# Fitting an antibody Fv to an Imm41 family immunity protein

An acidic surface is costly to cover, because carboxylates that give up water need new partners. This site, on an Imm41 family immunity protein from Gammaproteobacteria, sets glutamate-rich helix beside a long C-terminal stretch of mostly loop, where polar side chains and backbone mingle with hydrophobic residues.

Target: MKLYEIERYSATHPDWEGSFSERLYEHNEWNIDAFWKLHKELADLAIWLKTYDEVDKQLFGKLLGIQKSVWMMVASHFNKNDTVLINGVTDEELQEFIERFDMVFLAISTGNILPESSFDLVNPLIKNNQD

Starting Fv: VH: QVQLQESGPGLVAPSQSLSITCTVSGFSLTRYIVNWVRQPPGKGLEWLGMIWHDGSTRYNSALKSRLSISKDNSKSQVFLKMNSLHTDDTARYYCARGGGIGRFYWGQGTTVTVSS VL: DIVLTQSPASLSASVGETVTITCRASGNINNLLAWYQQKQGKSPQLLVYYANKLKDGVPSRFSGSGSGTQYSLKINSLQPDDFGSYYCQHAYDLPTFGGGTKLEIK

Predicted starting complex, target first:
């Protein structure tokens, strides 16, 4: 399975420019398109890992790093004593994107993958698999 | 702020068709699912169907043959059509957007009475 | 389709009491359960989502709990404004609603 968006999250990656991480940390921007690309890959990873009881240690470290990174920026955004403000989305939208973000990490860890119809804010890169 | 408002005919005769318009603001129909729900007088809530960001639809299986949901993204409008009306279709009709996982933001609803 | 069985259908209680309303799902809904309050002539208003998360602005005397197929809404220190109808709703794939609970203040 290719992990391009997960790997380019790191600032040392040659394709870091344009990644969700670069937009978030260098520009204080919640870039919706970059988020959905990362989210799609995380969702695909959840499907891939569903049949395994183990995860590669290096991959696990990257996943923890991404989760910590995003939550640190979100926590700073809502902290009135901090100078960080996330742009590109409203606070209501940000809470909905964070919900999608958290749920995909839960799917990775538990294998419990919810139907896309259970989310009102849909990832347009995830195929709608209706009847 | 997220708002949804329904506009419908009020009174409709049996065997005719119902058309209701949901006008939305504060969000884009290109990113969100919109649902239709109805509530007959003194009864509970009944989900009718949904329309996805890409225009695809799902319907309550018991009503599917009579329902059509469509939208116009540029006008921020969602449309419900129900054919072959029955007096049992008398209800308050709501459009609703999900407000995150497992929840709805509701319109005010519009009452439709099906009567001769 | 997943059926929600909500109980009780009606409930009378005094101001200051604690009440519990239950919602049972016919299959696992993975905590995708919301609770709504509906006043006469008004649209449903969200109280709790994802089984136990309070909507912003809802008083902390409301709480949701449960998992799998069994869920509850608890209202501590019942206030006069809390009377009305309550509905559970799930969103696992296609949403459905519980039959409702009418809460009346004695």
């Amino acid at each position: 399975m290719k992990l391009y968006e997960i790997e380019r999250y790191s600032a040392t990656h040659p394709d870091w420019e344009g990644s969700f991480s670069e937009r978030l940390y260098e520009h204080n921007e919640w870039n919706i398109d970059a988020f959905w690309k990362l989210h799609k890959e995380l969702a695909d990873l959840a499907i891939w890992l569903k049949t395994y009881d183990e995860v590669d240690k290096q991959l696990f470290g990257k996943l923890l790093g991404i989760q910590k990174s995003v939550w640190m920026m979100v926590a700073s955004h809502f902290n009135k004593n901090d100078t960080v403000l996330i742009n590109g989305v409203t606070d209501e939208e940000l809470q909905e994107f964070i919900e999608r973000f958290d749920m995909v990490f839960l799917a990775i860890s538990t294998g419990n993958i919810l139907p896309e119809s259970s989310f009102d804010l849909v990832n347009p890169l995830i195929k709608n698999n209706q009847d | 702020q997220v708002q949804l408002q329904e506009s419908g005919p009020g009174l409709v005769a049996p065997s005719q068709s119902l058309s209701i318009t949901c006008t939305v603001s504060g969000f884009s129909l290109t990113r969100y699912i919109v649902n239709w729900v109805r509530q007959p007088p003194g009864k509970g809530l009944e989900w009718l169907g949904m329309i996805w960001h890409d225009g695809s639809t799902r319907y309550n299986s018991a009503l599917k043959s009579r329902l059509s949901i469509s939208k116009d993204n540029s006008k921020s409008q969602v449309f419900l059509k129900m054919n072959s009306l029955h007096t049992d279709d008398t209800a308050r009709y709501y459009c609703a957007r999900g407000g995150g996982i497992g929840r709805f933001y509701w319109g005010q609803g519009t009452t439709v009475t099906v009567s001769s | 389709d997943i059926v929600l069985t909500q109980s009780p259908a009606s409930l009378s209680a005094s101001v200051g009491e604690t009440v519990t309303i239950t919602c049972r799902a016919s299959g696992n809904i993975n905590n995708l359960l919301a609770w709504y309050q509906q006043k006469q002539g008004k649209s449903p208003q969200l109280l709790v989502y994802y089984a136990n998360k309070l909507k912003d602005g809802v008083p902390s005397r409301f709480s949701g709990s449960g998992s799998g197929t069994q869920y509850s809404l608890k209202i501590n220190s019942l206030q006069p404004d809390d009377f009305g109808s309550y509905y559970c709703q799930h969103a696992y794939d296609l949403p459905t609603f519980g039959g409702g609970t009418k809460l009346e203040i004695k």

Every structure and binding outcome here is a computed prediction, not a measurement. Numbering is sequential along each chain. Binder residues are marked VH or VL, and their partners belong to the target.

At the start, VH R31, R97 and R103 form salt bridges with target E93, E96 and E99, while VL contacts target residues from N112 to S118 and M103. Each design is compared with the working design, the best so far, and its mutations are kept only if it does better.

## 1. VH W52F and VL P95V

This pair vs. the starting design in predicted binding: advantage to the variant. In CDR-H2, VH W52 lies against target E116, S117, V122 and N128, and the smaller phenylalanine keeps S117 and N128. VH S56 trades a hydrogen bond to N128 for contact with Q130. VL position 95, in CDR-L3, has no lasting contact with either side chain. Neither mutation can be credited alone, and both enter the working design.

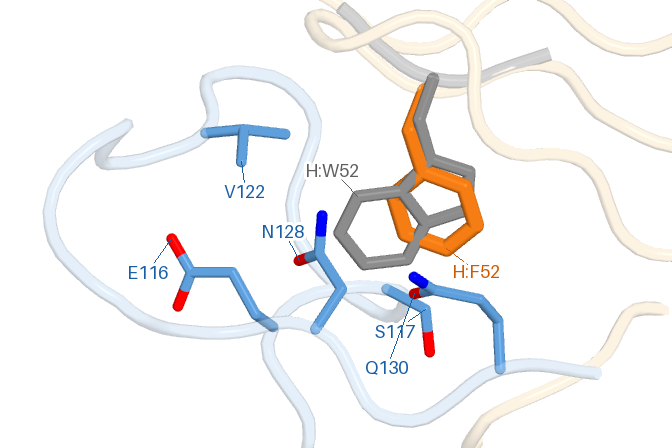
VH W52F beside target E116, S117, V122, N128 and Q130, with the old side chain gray, the new one orange and target residues blue. Only one of the repeated predictions is pictured each time, with dashes for its possible hydrogen bonds; only those that persist from model to model count as bonds in the text.

## 2. VH T57H

When T57H is introduced, predicted binding improves. The CDR-H2 threonine only grazes target Q130 and D131, whereas the histidine forms a main-chain hydrogen bond with the backbone of D131. Since this bond uses no side-chain atoms, histidine probably helps indirectly, by favoring an arrangement that secures the target's tail. T57H is carried forward.

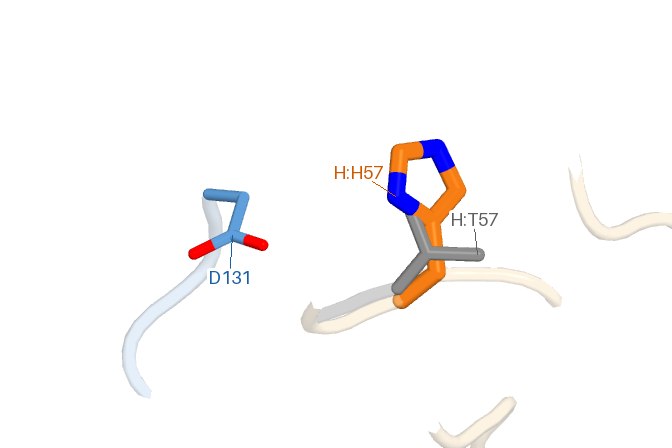
VH T57H with target D131.

## 3. VL Y50H

With Y50H in place, predicted binding is weaker than for the working design. The CDR-L2 tyrosine rests on target M103, but histidine finds no steady partner. A smaller, more polar ring is plausibly a poorer match for methionine in this setting.

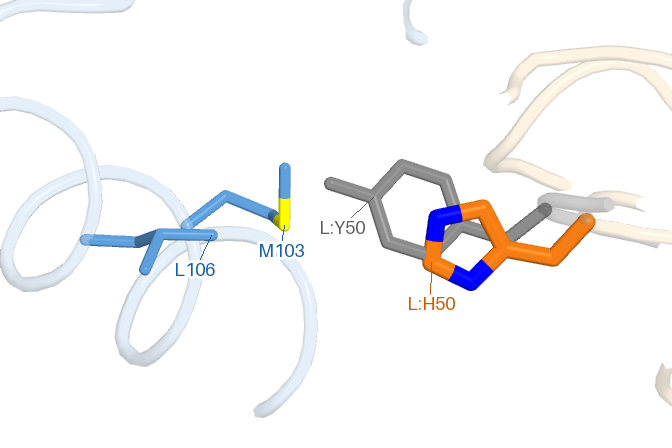
VL Y50H near target M103 and L106.

## 4. VH Y59I/G100Y/R103K and VL N30W

This variant is predicted to be far less able to bind the target. Beforehand, the VH Y59 backbone hydrogen-bonds to target D131, VH G100 skims S118, VH R103 pairs with E99, and VL N30 touches L114. The variant cannot be placed reliably on the target, so its contacts are unknown. Crowding by the new aromatic rings is one possible cause.

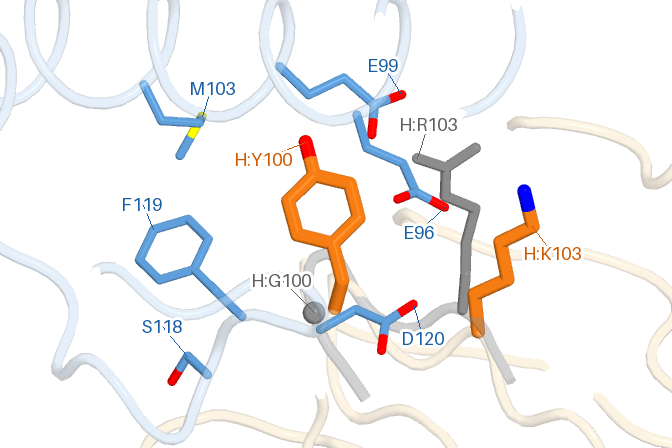
VH G100Y/R103K among target E96, E99, M103, S118, F119 and D120.

## 5. VH I33A

I33A vs. the working design in predicted binding: a large advantage to the working design. In CDR-H1, VH I33 packs against target S117 and V122 while its backbone bonds to that of D120. Alanine keeps the bond but loses the packing. The VH R97 salt bridge to D120 and the VH R58 contact with Q130 also disappear, suggesting that isoleucine's bulk helps seat the surrounding interface.

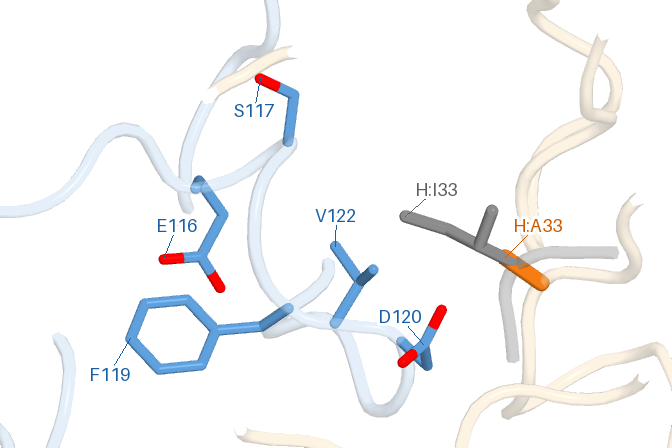
VH I33A with target E116, S117, F119, D120 and V122.

## 6. VL A91V

Introducing A91V leaves predicted binding essentially unchanged. This CDR-L3 position hydrogen-bonds to target S118 through its backbone, which valine supplies as well as alanine. The extra methyl groups seem to be tolerated without adding anything, and alanine stays.

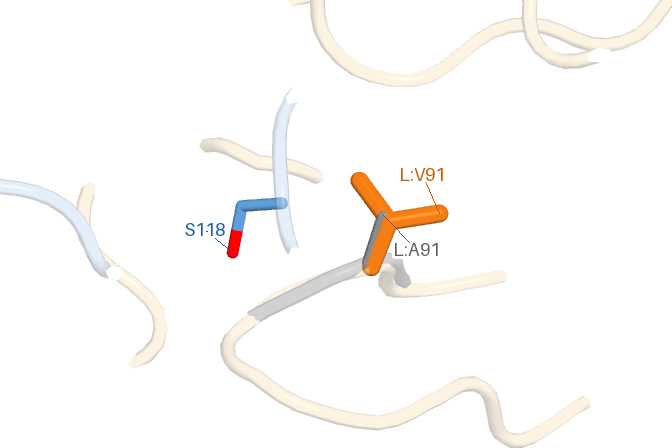
VL A91V beside target S118.

## 7. VH I33V

With I33V in place, predicted binding is much weaker. Valine is only one carbon smaller than isoleucine, yet like alanine it loses contact with target S117 and V122 while keeping the backbone bond to D120. A new salt bridge from VH R97 to E92 does not compensate. Hydrophobicity and branching appear insufficient without isoleucine's reach.

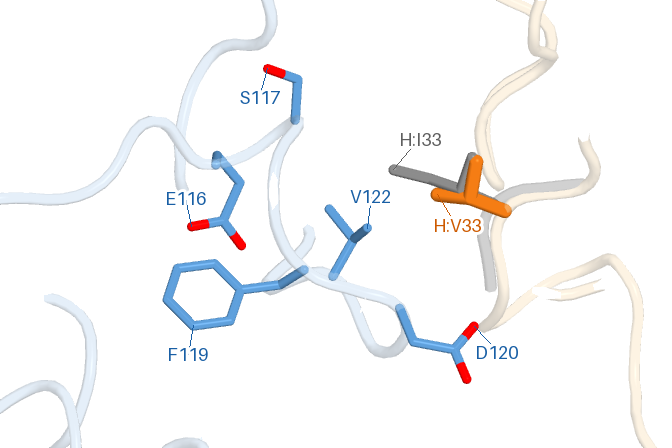
VH I33V with target E116, S117, F119, D120 and V122.

## 8. VH Y32R/I33R/S56G/G100A

This combination is expected to leave the Fv far less able to bind. VH R32 replaces the tyrosine's hydrogen bond to target E96 with salt bridges to E96 and D120, and VH A100 gains packing and a backbone bond with S118. However, VH R33 bonds to the S118 backbone and abandons isoleucine's contacts with S117, D120 and V122. VH G56 lets go of Q130.

VH R31, F52 and H53 also lose contacts with V122, N128 and P124, respectively. The added charge pairing apparently cannot offset a loosened hold on the loop. Position 33 is a likely contributor, though it is not isolated here.

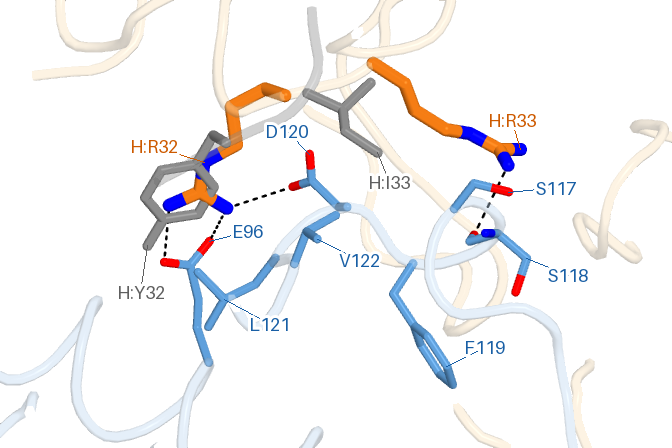
VH Y32R/I33R among target E96 and residues S117 through V122.

## 9. VH F52W and VL D93G

This pair vs. the working design in predicted binding: the working design leads by far. The restored tryptophan touches target S117 and N128 just as phenylalanine does, and VH S56 regains its bond to N128. VL D93 in CDR-L3 packs on P115 and hydrogen-bonds to S117 and S118, but glycine retains only a backbone bond to S117. The contacts point toward D93G, although the tryptophan may share the cost.

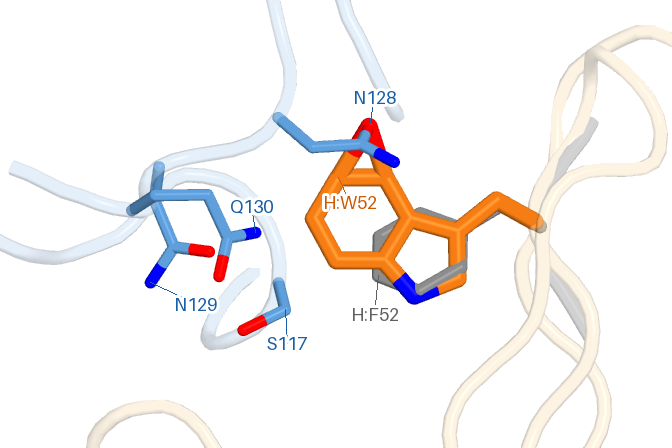
VH F52W near target S117, N128, N129 and Q130.

## 10. VH I101T and VL Y50H

When these mutations are introduced, predicted binding is greatly weakened. In CDR-H3, threonine keeps isoleucine's contact with target E99 and adds packing on F119 and a backbone bond with S118. VL H50 leaves M103, where the tyrosine rests, and hydrogen-bonds to E99. Y50H is unfavorable alone, but these reasonable-looking contacts do not explain the larger loss.

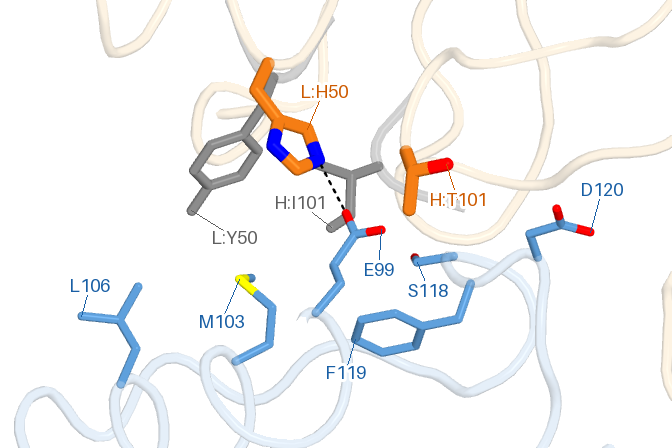
VH I101T and VL Y50H with target E99, M103, L106, S118, F119 and D120.

## 11. VH Y32F/Y105L

With Y32F/Y105L in place, predicted binding is weaker. VH F32 preserves the ring's packing on target E96, D120 and L121 but cannot hydrogen-bond to E96. VH L105 likewise loses the tyrosine's bond to E92, although VH R97 now pairs with that glutamate. Tyrosine hydroxyls probably suit this acidic helix, but their separate contributions are unresolved.

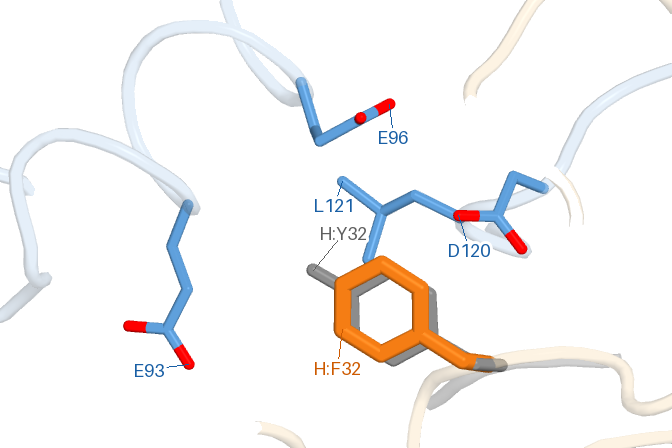
VH Y32F with target E93, E96, D120 and L121.

## 12. VH Y32P/R58P and VL A91P/D93G

This variant is predicted to leave the Fv much less able to bind. The mutations remove the VH Y32 ring from target E96, D120 and L121, and the VH R58 charge from D131. They also alter VL A91 and D93, which hold the S117–S118 segment. No dependable binding orientation emerges. Proline restricts the backbone and lacks an amide hydrogen, so distorted CDRs are a plausible cause.

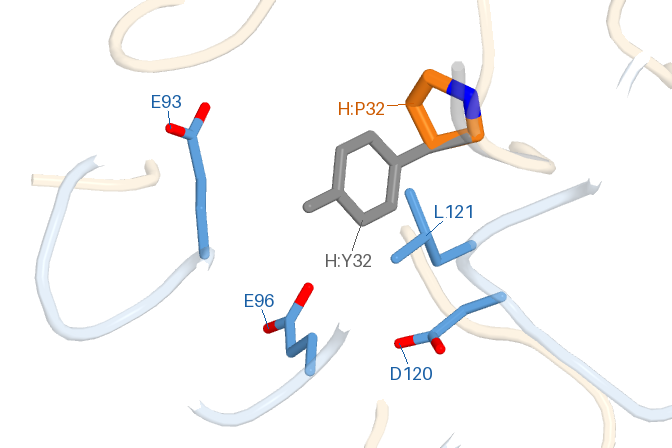
VH Y32P near target E93, E96, D120 and L121, with the variant superimposed on the earlier design's pose.

## 13. VH I101V

I101V vs. the working design in predicted binding: advantage to the working design. Isoleucine lies against target E99, whereas valine touches M103, and the VH G100 backbone gains a bond to D120. Leaving E99 may be the cost, although design 10 shows that keeping this contact is no guarantee.

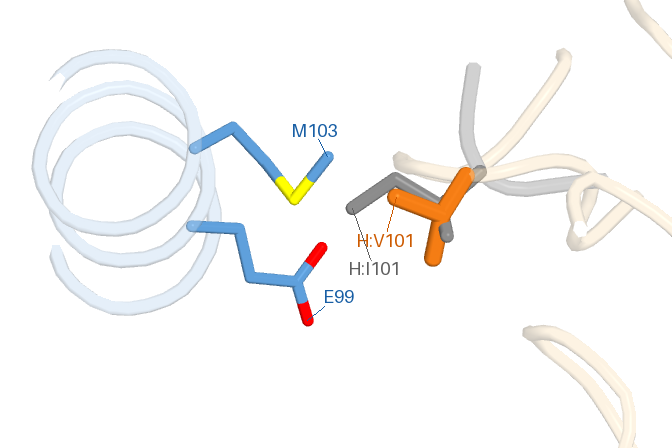
VH I101V near target E99 and M103.

## 14. VH R31N and VL Y92F

When this pair is introduced, predicted binding falls sharply. In CDR-H1, VH R31 pairs with target E93, packs on L121 and bonds backbone to backbone with V122. VL Y92 covers L114 and P115. The variant's placement is too uncertain to assign contacts. Asparagine lacks arginine's charge and length, while phenylalanine keeps the ring, so R31N is the likelier cause, though it is not tested alone.

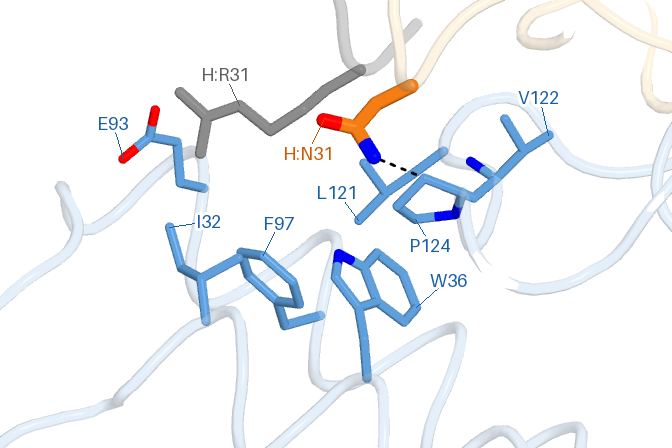
VH R31N among target I32, W36, E93, F97, L121, V122 and P124.

## 15. VH S56G/G98L/I101T and VL Y50H

With these mutations in place, predicted binding is stronger, and all are kept. VH T101 retains isoleucine's packing on target E99 and adds a hydrogen bond to it, while VL H50 gives up M103. VH G56 now only brushes Q130, but VH F52 packs on that glutamine and VH D54 hydrogen-bonds to it. VH R103 gains a salt bridge to E92. VH L98 makes no steady contact, where glycine grazes D120.

The difference from design 10 is S56G/G98L, so one or both must account for the reversal. They may reshape CDR-H2 and CDR-H3, letting neighboring residues meet the target more favorably.

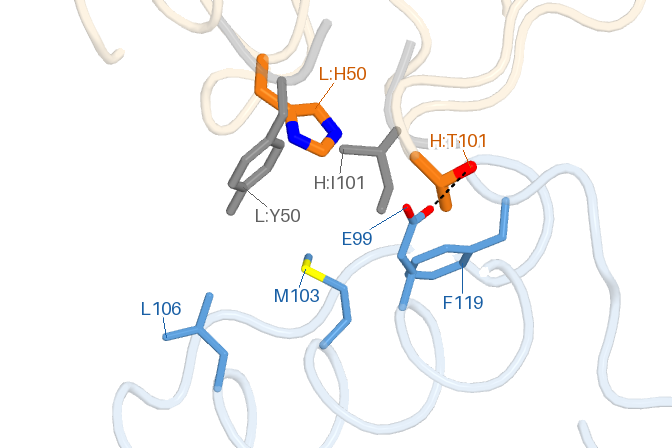
VH I101T and VL Y50H with target E99, M103, L106 and F119.

## What the target asks of a binder

Design 15 is the best overall, with a confidently modelled interface and predicted binding far stronger than at the start. It carries VH W52F/S56G/T57H/G98L/I101T and VL Y50H/P95V.

Final Fv: VH: QVQLQESGPGLVAPSQSLSITCTVSGFSLTRYIVNWVRQPPGKGLEWLGMIFHDGGHRYNSALKSRLSISKDNSKSQVFLKMNSLHTDDTARYYCARLGGTGRFYWGQGTTVTVSS VL: DIVLTQSPASLSASVGETVTITCRASGNINNLLAWYQQKQGKSPQLLVYHANKLKDGVPSRFSGSGSGTQYSLKINSLQPDDFGSYYCQHAYDLVTFGGGTKLEIK

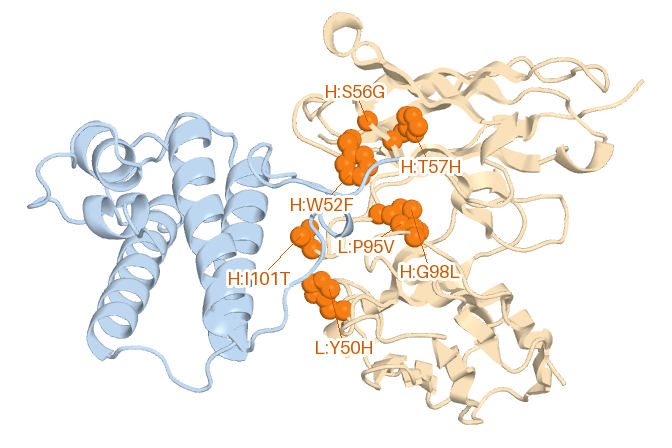
The final complex, with the target pale blue, the binder pale orange and side chains that differ from the start as orange spheres.

The predictions favor cations and hydrogen-bond donors facing the acidic helix. VH R31, R97 and R103 pair with target E93, E96 and E92, supported by the hydroxyls of VH Y32, T101 and Y105.

Along the target's loop, they favor close packing combined with backbone hydrogen bonds. The clearest requirement is isoleucine at VH 33, against S117 and V122. VL Y92 supplies a ring for L114 and P115, VL D93 bonds to S117 and S118, and VL 91 accepts alanine or valine. At the tail, histidine is preferred to threonine at VH 57, with neighboring VH R58 pairing with D131.

The models argue against shortening VH I33, and more tentatively against removing the polar groups of VH R31, Y32, Y105 and VL D93 or putting prolines in contact loops. Extra salt bridges do not ensure a gain. VH I101T and VL Y50H are favored only alongside VH S56G/G98L, so that set is best kept together.